Side-chain requirements for a minibinder against FliL

A protein surface that mixes exposed strand backbone with charged and nonpolar side chains poses a compound problem: a binder must replace the water around the polar groups while also fitting against the nonpolar ones. The target here, the flagellar protein FliL from Desulfovibrionaceae, offers such a surface to an 80-residue minibinder. All structures and binding effects are computed predictions, with no experimental measurement behind them.

Target sequence: MRRVALPLLAVFWLACWGLAGQALAQGEPVARGGVVTYPSFEVNVDDNGGLGRLRLGFEVLFTDELGAKAAATLQVRESILLFLRGKTAAELLAPKGRDRLRAELLAHINTAIGSPKAVKLFYLDYIVVKGTP

Starting binder sequence: DIFDKFVEIRIKERKDKGGEPSILDIFVKIDDGGNIYEFEFEYDQKRKKVINSKIKASSNDPEKAEELRKQIIEWFKENL

In silico complex, binder last:
């Protein structure tokens, strides 16, 4: 039993290291049914010439599992990251800024997967830290 | 404008049974003249109403903290 238990634990650790060797896969968005969870993004954003920070985590509801699976990739996550790098603290905190970003993210994801299957987005973390002038 | 005093804003959306983000958990950190104030509140988006609010840190001036709390709530009603 010890040898069987040790190999199983070693295989699990190697599988975790294999997934960590695909490190982007452990940070990969997770699809569960028609919902994709995107692990938090940490992005520097301009704040009137200062260095602000955005921490953003969200879930997206899709019309079907195929849409969710197409969106639950590191390529889509990276494209979202690049999109977020163009944001400013002012626009993120402006009137309706949260709702505007929601719409922009949905449109971005639908463009990335080539179909309008992303329909709702829910913020798990929407954190803006203002920079020092 | 109260926004110029914001240091940190955190929002977490909670879904209702219809899957809508009806309740917001909000934290705000303010720097007003070197004095740090921290607030938490819950906001019902459908009713456009604050459910709960707390002053988390307001070491030196409870009247100023209460004034800031009211200004923050009004700012969020305009921005949420």
């Amino acid at each position: 039993m010890r040898r069987v238990a040790l190999p199983l634990l070693a295989v699990f650790w190697l599988a975790c290291w294999g997934l960590a060797g695909q490190a982007l896969a452990q940070g990969e968005p997770v699809a569960r049914g028609g919902v994709v969870t995107y692990p938090s993004f940490e992005v520097n954003v301009d704040d009137n010439g200062g260095l602000g920070r955005l921490r953003l985590g969200f879930e997206v509801l899709f019309t079907d599992e195929l849409g969710a699976k197409a969106a639950a990739t590191l390529q889509v996550r990276e494209s979202i990251l690049l999109f977020l790098r163009g944001k400013t603290a002012a626009e993120l905190l402006a009137p309706k800024g949260r709702d505007r970003l929601r719409a922009e993210l949905l449109a971005h994801i639908n463009t990335a997967i080539g179909s309008p299957k992303a329909v709702k987005l829910f913020y798990l973390d929407y954190i803006v830290v203002k920079g020092t002038p | 404008d109260i926004f110029d005093k914001f240091v940190e804003i955190r929002i977490k959306e909670r879904k209702d049974k219809g899957g809508e983000p009806s309740i917001l958990d909000i934290f705000v950190k303010i720097d007003d003249g070197g004095n740090i104030y921290e607030f938490e509140f819950e906001y019902d988006q459908k009713r456009k109403k604050v459910i709960n609010s707390k002053i988390k840190a307001s070491s030196n001036d409870p009247e100023k903290a209460e004034e800031l709390r009211k200004q923050i709530i009004e700012w969020f009603k305009e921005n949420l």

In the starting model, the binder's first strand pairs with the target strand spanning Tyr123 to Lys130, and its side chains also reach target Glu59, Arg98 and Arg102. All mutations are in the binder, and each variant is built on and compared with the running best, initially the starting design.

For I11V, the predicted binding outlook is negative. Ile11, in the first strand, lies against target Arg98 and Tyr126. Valine keeps the backbone hydrogen bonding to Tyr126 but stops packing against it, probably because it is one carbon shorter.

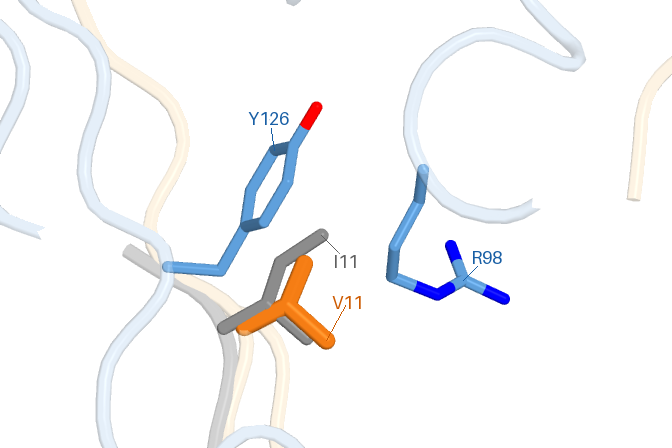
I11V beside target Arg98 and Tyr126, with the old side chain gray, the new one orange and target residues blue, as in all close-ups. Dashes in these pictures mark polar contacts in a single prediction; the text goes by what most predictions agree on, which may be fewer bonds.

Benchmarked against the running best, the F6D/E13D variant ranks far lower for predicted binding. Phe6 only grazes target Lys130, whereas Glu13, farther along the first strand, forms salt bridges with target Arg98 and Arg102 and hydrogen-bonds to Tyr123. The shorter aspartate may not reach the arginines, but the variant cannot be placed reliably on the target, and either mutation could be responsible.

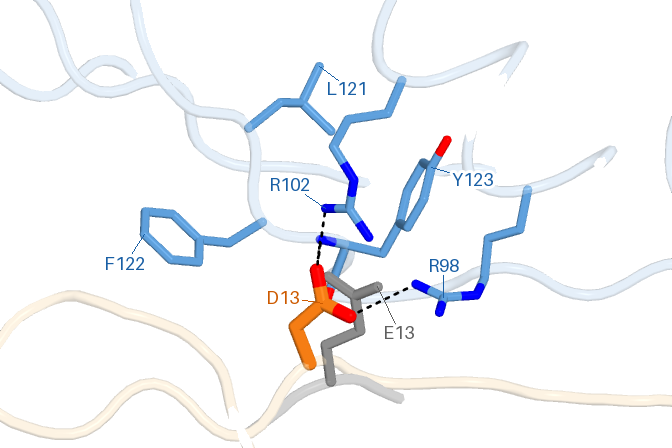
E13D with target Arg98, Arg102, Leu121, Phe122 and Tyr123.

Given K15M/N79V, predicted binding drops. In the first strand, Met15 still lies against target Phe122 but lacks the charge for lysine's salt bridge to target Glu59. In the helix, Val79 only brushes target Pro95, against which asparagine rests. Either loss could contribute.

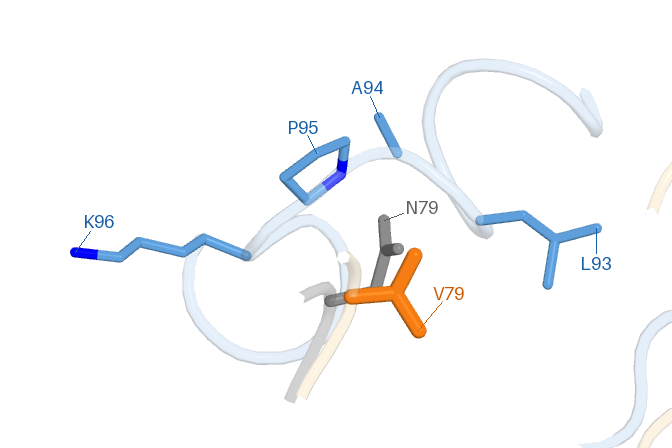
N79V with target Leu93, Ala94, Pro95 and Lys96.

The pair P21V/S22A seems to help binding in the model and becomes the running best. Loop residue 21 contacts target Phe122 as either proline or valine, and residue 22, in the second strand, has no persistent target contact in either form. The contacts do not explain the gain, though removing proline's ring may let the backbone settle more favorably.

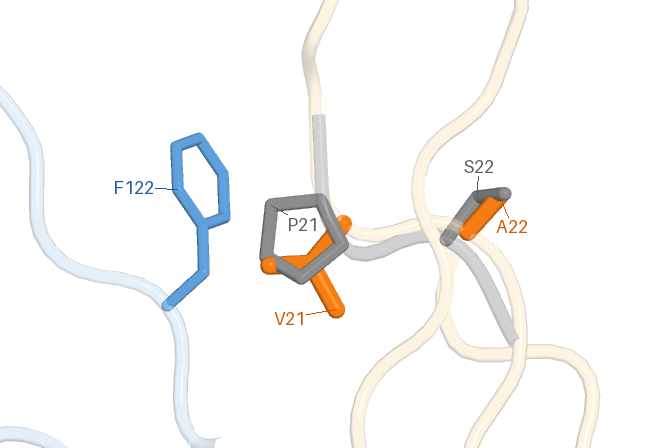
P21V/S22A with target Phe122.

Should the binder carry F3Q/R10W, its affinity is expected to hold steady. Trp10 keeps the first strand's contact with target Ile127 and adds a hydrogen bond to target Asp125. Gln3, in the N-terminal loop, still touches target Leu93 but loses the backbone hydrogen bond to Lys130. Gains and losses may cancel, and neither mutation is kept.

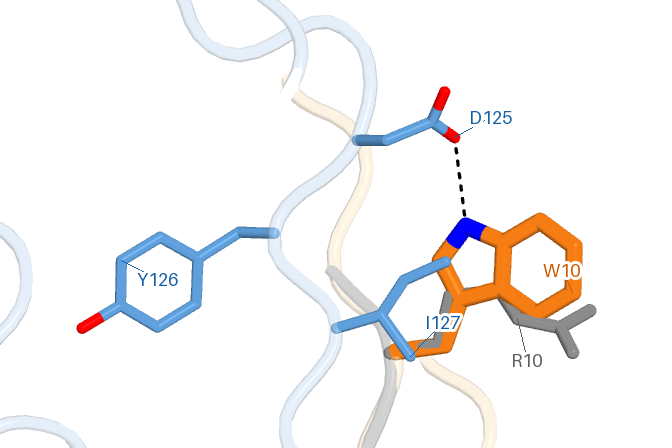
R10W with target Asp125, Tyr126 and Ile127.

The computed outlook for F6V/E20P is strongly negative. Valine at position 6 skims target Lys130 much as phenylalanine does, while Pro20 gives up the loop's salt bridge to target Lys120. Proline also restricts the backbone, which may matter as much as the lost charge, although a cost from Val6 cannot be excluded.

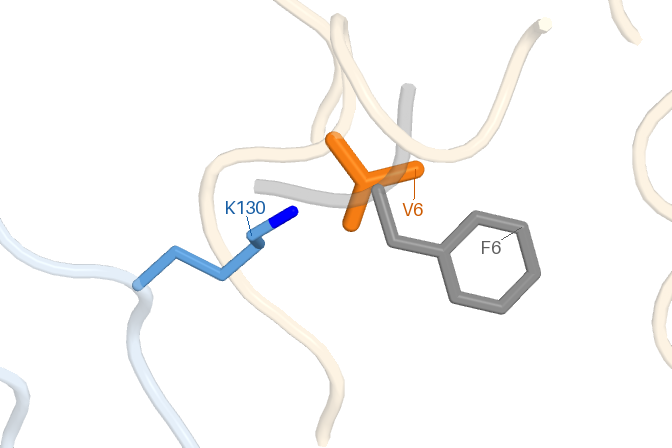
F6V with target Lys130.

Against the running best, R10P/G19A ranks far lower for predicted binding. Pro10 still touches target Ile127, and Ala19 loses glycine's faint loop contacts with target Lys120 and Phe122. Binder Phe3 also lets go of target Leu93 and Lys130. Proline lacks an amide hydrogen and suits strands poorly, so distortion of the pairing strand is a plausible, though not isolated, cause.

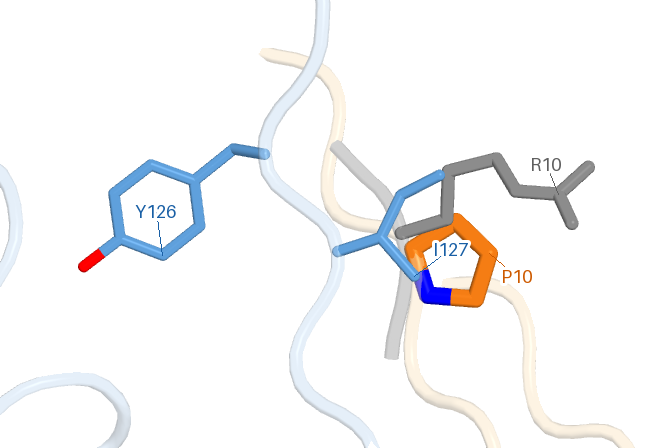
R10P with target Tyr126 and Ile127.

With F3L/S53P, modelled binding stays level, and the running best stands. Leu3 preserves the nonpolar contact with target Leu93, though the backbone hydrogen bond to Lys130 disappears. Position 53, in the fourth strand, makes no lasting target contact before or after.

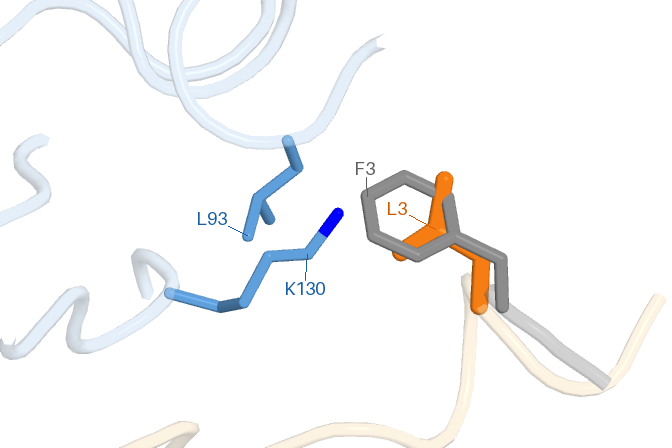
F3L with target Leu93 and Lys130.

The combination E20Y/Q45M seems not to matter for predicted binding and is not adopted. Tyr20 forfeits the salt bridge to target Lys120, while the backbone of binder Gly19 gains a hydrogen bond to that residue, perhaps compensating. Loop residue 45 is only marginally in contact with target Arg98 either way. A charge at position 20 thus appears dispensable.

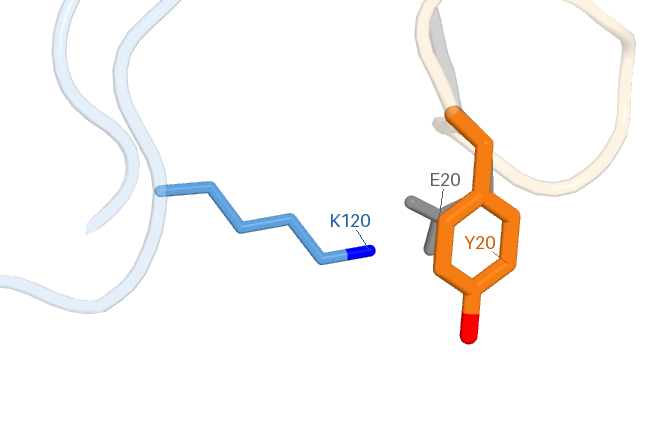
E20Y with target Lys120.

If the binder carries E8N/K15R, its affinity is predicted to fall. Arg15 reproduces lysine's contacts with target Glu59 and Phe122. Asn8, in the first strand, touches target Val129 but no longer Ile127. The shorter side chain may cover the target strand less well, although the bulkier arginine could also carry a cost.

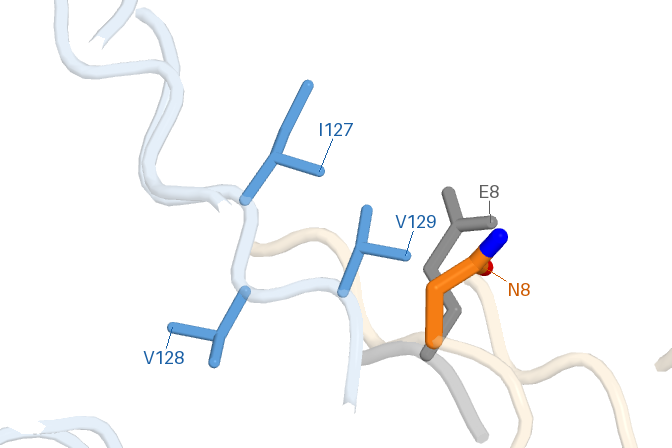
E8N with target Ile127, Val128 and Val129.

For V7D/L80S, the modelled binding outlook is negative. Asp7 retains the backbone pairing with target Lys130, and the terminal Ser80 loses leucine's slight contact with target Arg98. Binder Glu8 also slips off target Ile127. Aspartate favors strands less than valine does and may loosen this end of the pairing.

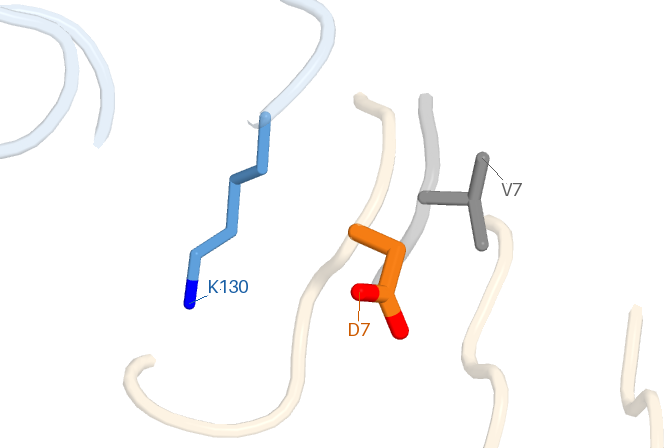
V7D with target Lys130.

The I11L/K15M variant ranks far below the running best for predicted binding. Leu11 keeps its contacts with target Tyr126 but no longer leans on Arg98, and Met15 again lacks the salt bridge to target Glu59. Leucine branches farther from the backbone than isoleucine, suggesting that shape matters here, but the two effects are not separated.

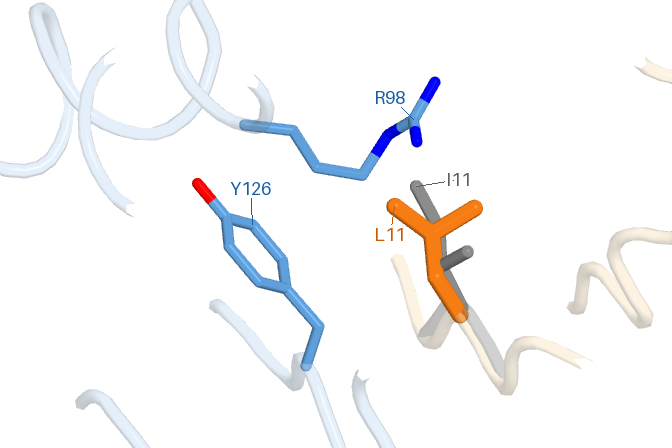
I11L with target Arg98 and Tyr126.

Given G19D/N79F, predicted binding rises, and both mutations enter the running best. Asp19 replaces glycine's glancing contacts with packing against target Leu61 and a backbone hydrogen bond to Lys120. Where Asn79 only skims target Pro95 and Lys96, Phe79 rests on Leu93 and forms a backbone hydrogen bond with Lys96. Binder Phe6 also gains contacts with the target's C-terminal segment. Better loop anchoring and burial of nonpolar surface may both contribute.

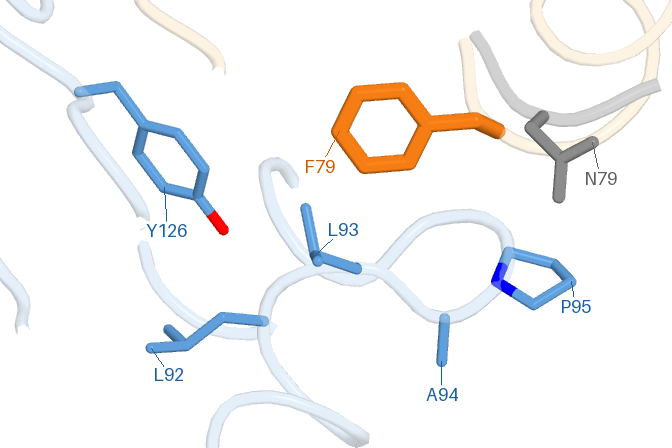
N79F with target Leu92, Leu93, Ala94, Pro95 and Tyr126.

On this background, I11V seems to hurt modelled binding. The backbone pairing survives, but valine now packs against neither target Arg98 nor Tyr126. As a lone mutation repeating its earlier result, it supports a need for isoleucine's extra reach.

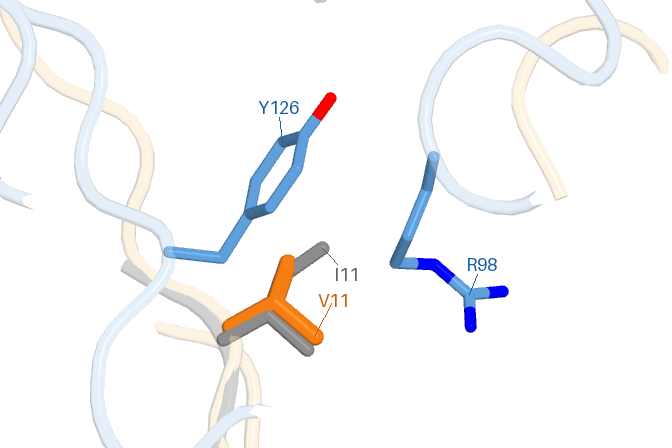
I11V on the updated binder, with target Arg98 and Tyr126.

Should the binder carry E78Q/F79V, its affinity is expected to fall. Helix residue 78 stays at the fringe of the interface, near target Pro95. Val79 touches Pro95 but loses phenylalanine's contact with target Leu93 and the backbone bond to Lys96, suggesting that it is too small to serve the same role.

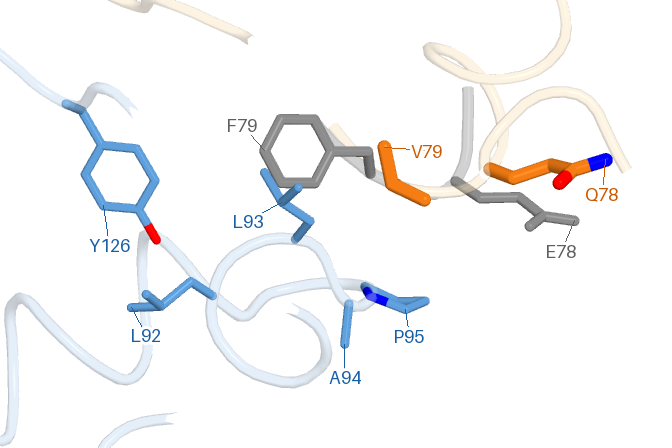
E78Q/F79V with target Leu92, Leu93, Ala94, Pro95 and Tyr126.

The predicted outlook for Q45N/E78K is neutral, and the running best is unchanged. Asn45 preserves the hydrogen bond that glutamine makes to target Arg98 on this background, while Lys78 only brushes target Pro95. Tolerance of a charge reversal fits a peripheral role for position 78.

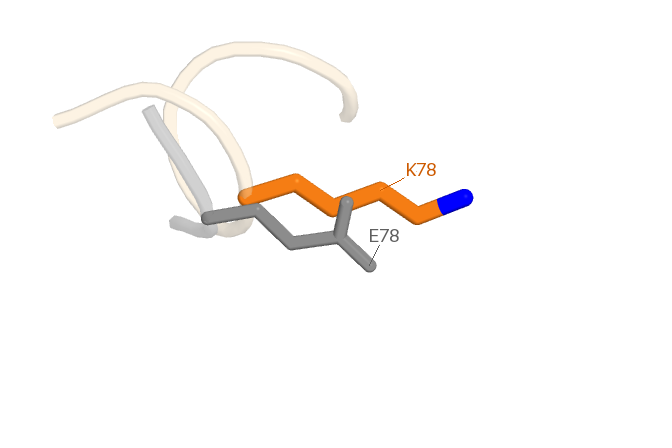
E78K, with no target residue near enough to be drawn.

Benchmarked against the running best, F3E/Q45M ranks about equally for predicted binding and is not kept. Glu3 loses the backbone hydrogen bond to target Lys130, Met45 cannot maintain the one to target Arg98, and binder Phe6 leaves the target's C-terminal segment. None of these contacts appears essential.

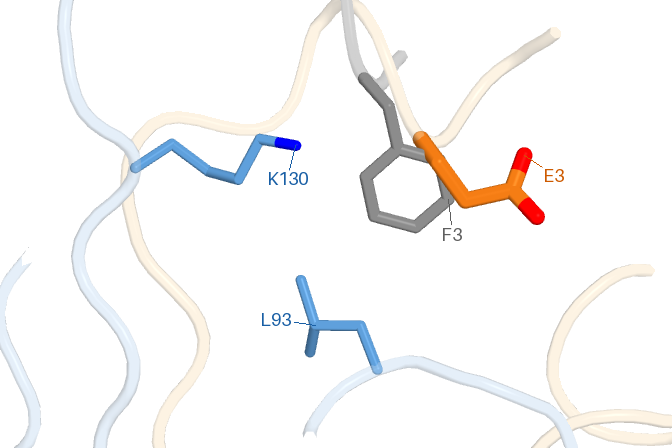
F3E with target Leu93 and Lys130.

Given V7F, computed binding rises, and the mutation is carried forward. Residue 7 pairs with the backbone of target Lys130 before and after, while binder Phe3 loses its hydrogen bond to that residue. The gain belongs to Phe7, but no new contact explains it; the larger ring might stabilize this end of the strand.

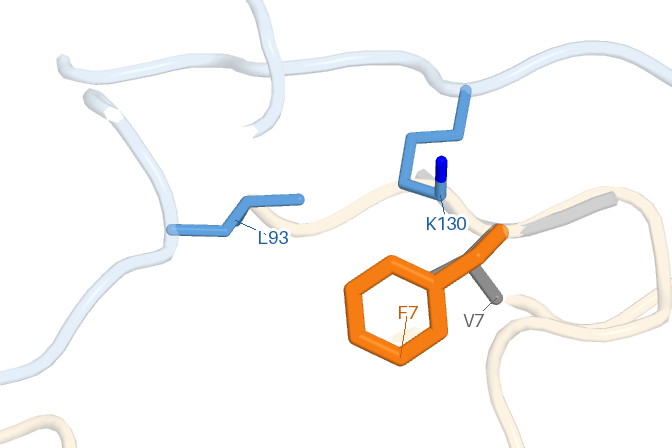
V7F with target Leu93 and Lys130.

The pair E13I/E78S seems to hurt predicted binding severely. Ile13 lies against target Tyr123 and Leu124 but loses the salt bridges to Arg98 and Arg102 and the hydrogen bonds to Tyr123. Ser78 settles against target Pro95. Since position 78 tolerates lysine, the likelier cause is the loss of glutamate, which deprives the arginines of their counter-charge.

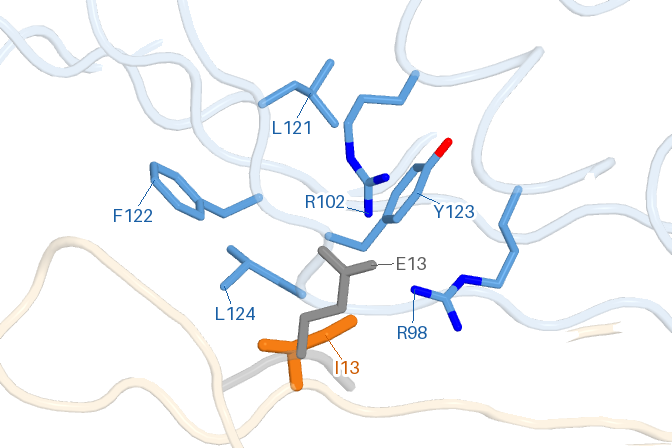
E13I with target Arg98, Arg102, Leu121, Phe122, Tyr123 and Leu124.

The best design overall carries V7F/G19D/P21V/S22A/N79F. Its interface is modelled with confidence, and it ranks far above the starting design for predicted binding.

Final binder sequence: DIFDKFFEIRIKERKDKGDEVAILDIFVKIDDGGNIYEFEFEYDQKRKKVINSKIKASSNDPEKAEELRKQIIEWFKEFL

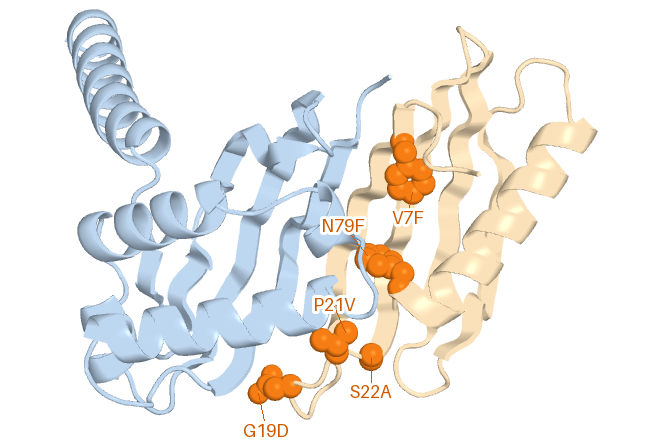
The final complex, with the target pale blue, the binder pale orange and side chains that differ from the start shown as orange spheres.

Against FliL, the predictions favor a binder strand whose backbone pairs with target Tyr123, Tyr126, Val128 and Lys130. Along it, they favor phenylalanine at position 7, isoleucine at 11 to span target Arg98 and Tyr126, and glutamate at 13 to meet Arg98 and Arg102. With less certainty, they favor keeping Glu8 over target Val129 and Lys15 opposite target Glu59. On the flanks, the preferred set includes Asp19 by target Leu61 and Lys120, Val21 on Phe122 with Ala22 beside it, and a large aromatic at 79 against Leu93, although each was gained as part of a pair.

Binder positions 3, 45, 53 and 78 appear permissive. The predictions argue against shortening Ile11 and, on evidence from paired mutations, against reshaping it, shortening or neutralizing Glu13, removing the charge at 15, and placing aspartate at 7, valine at 79 or proline at 10 or 20.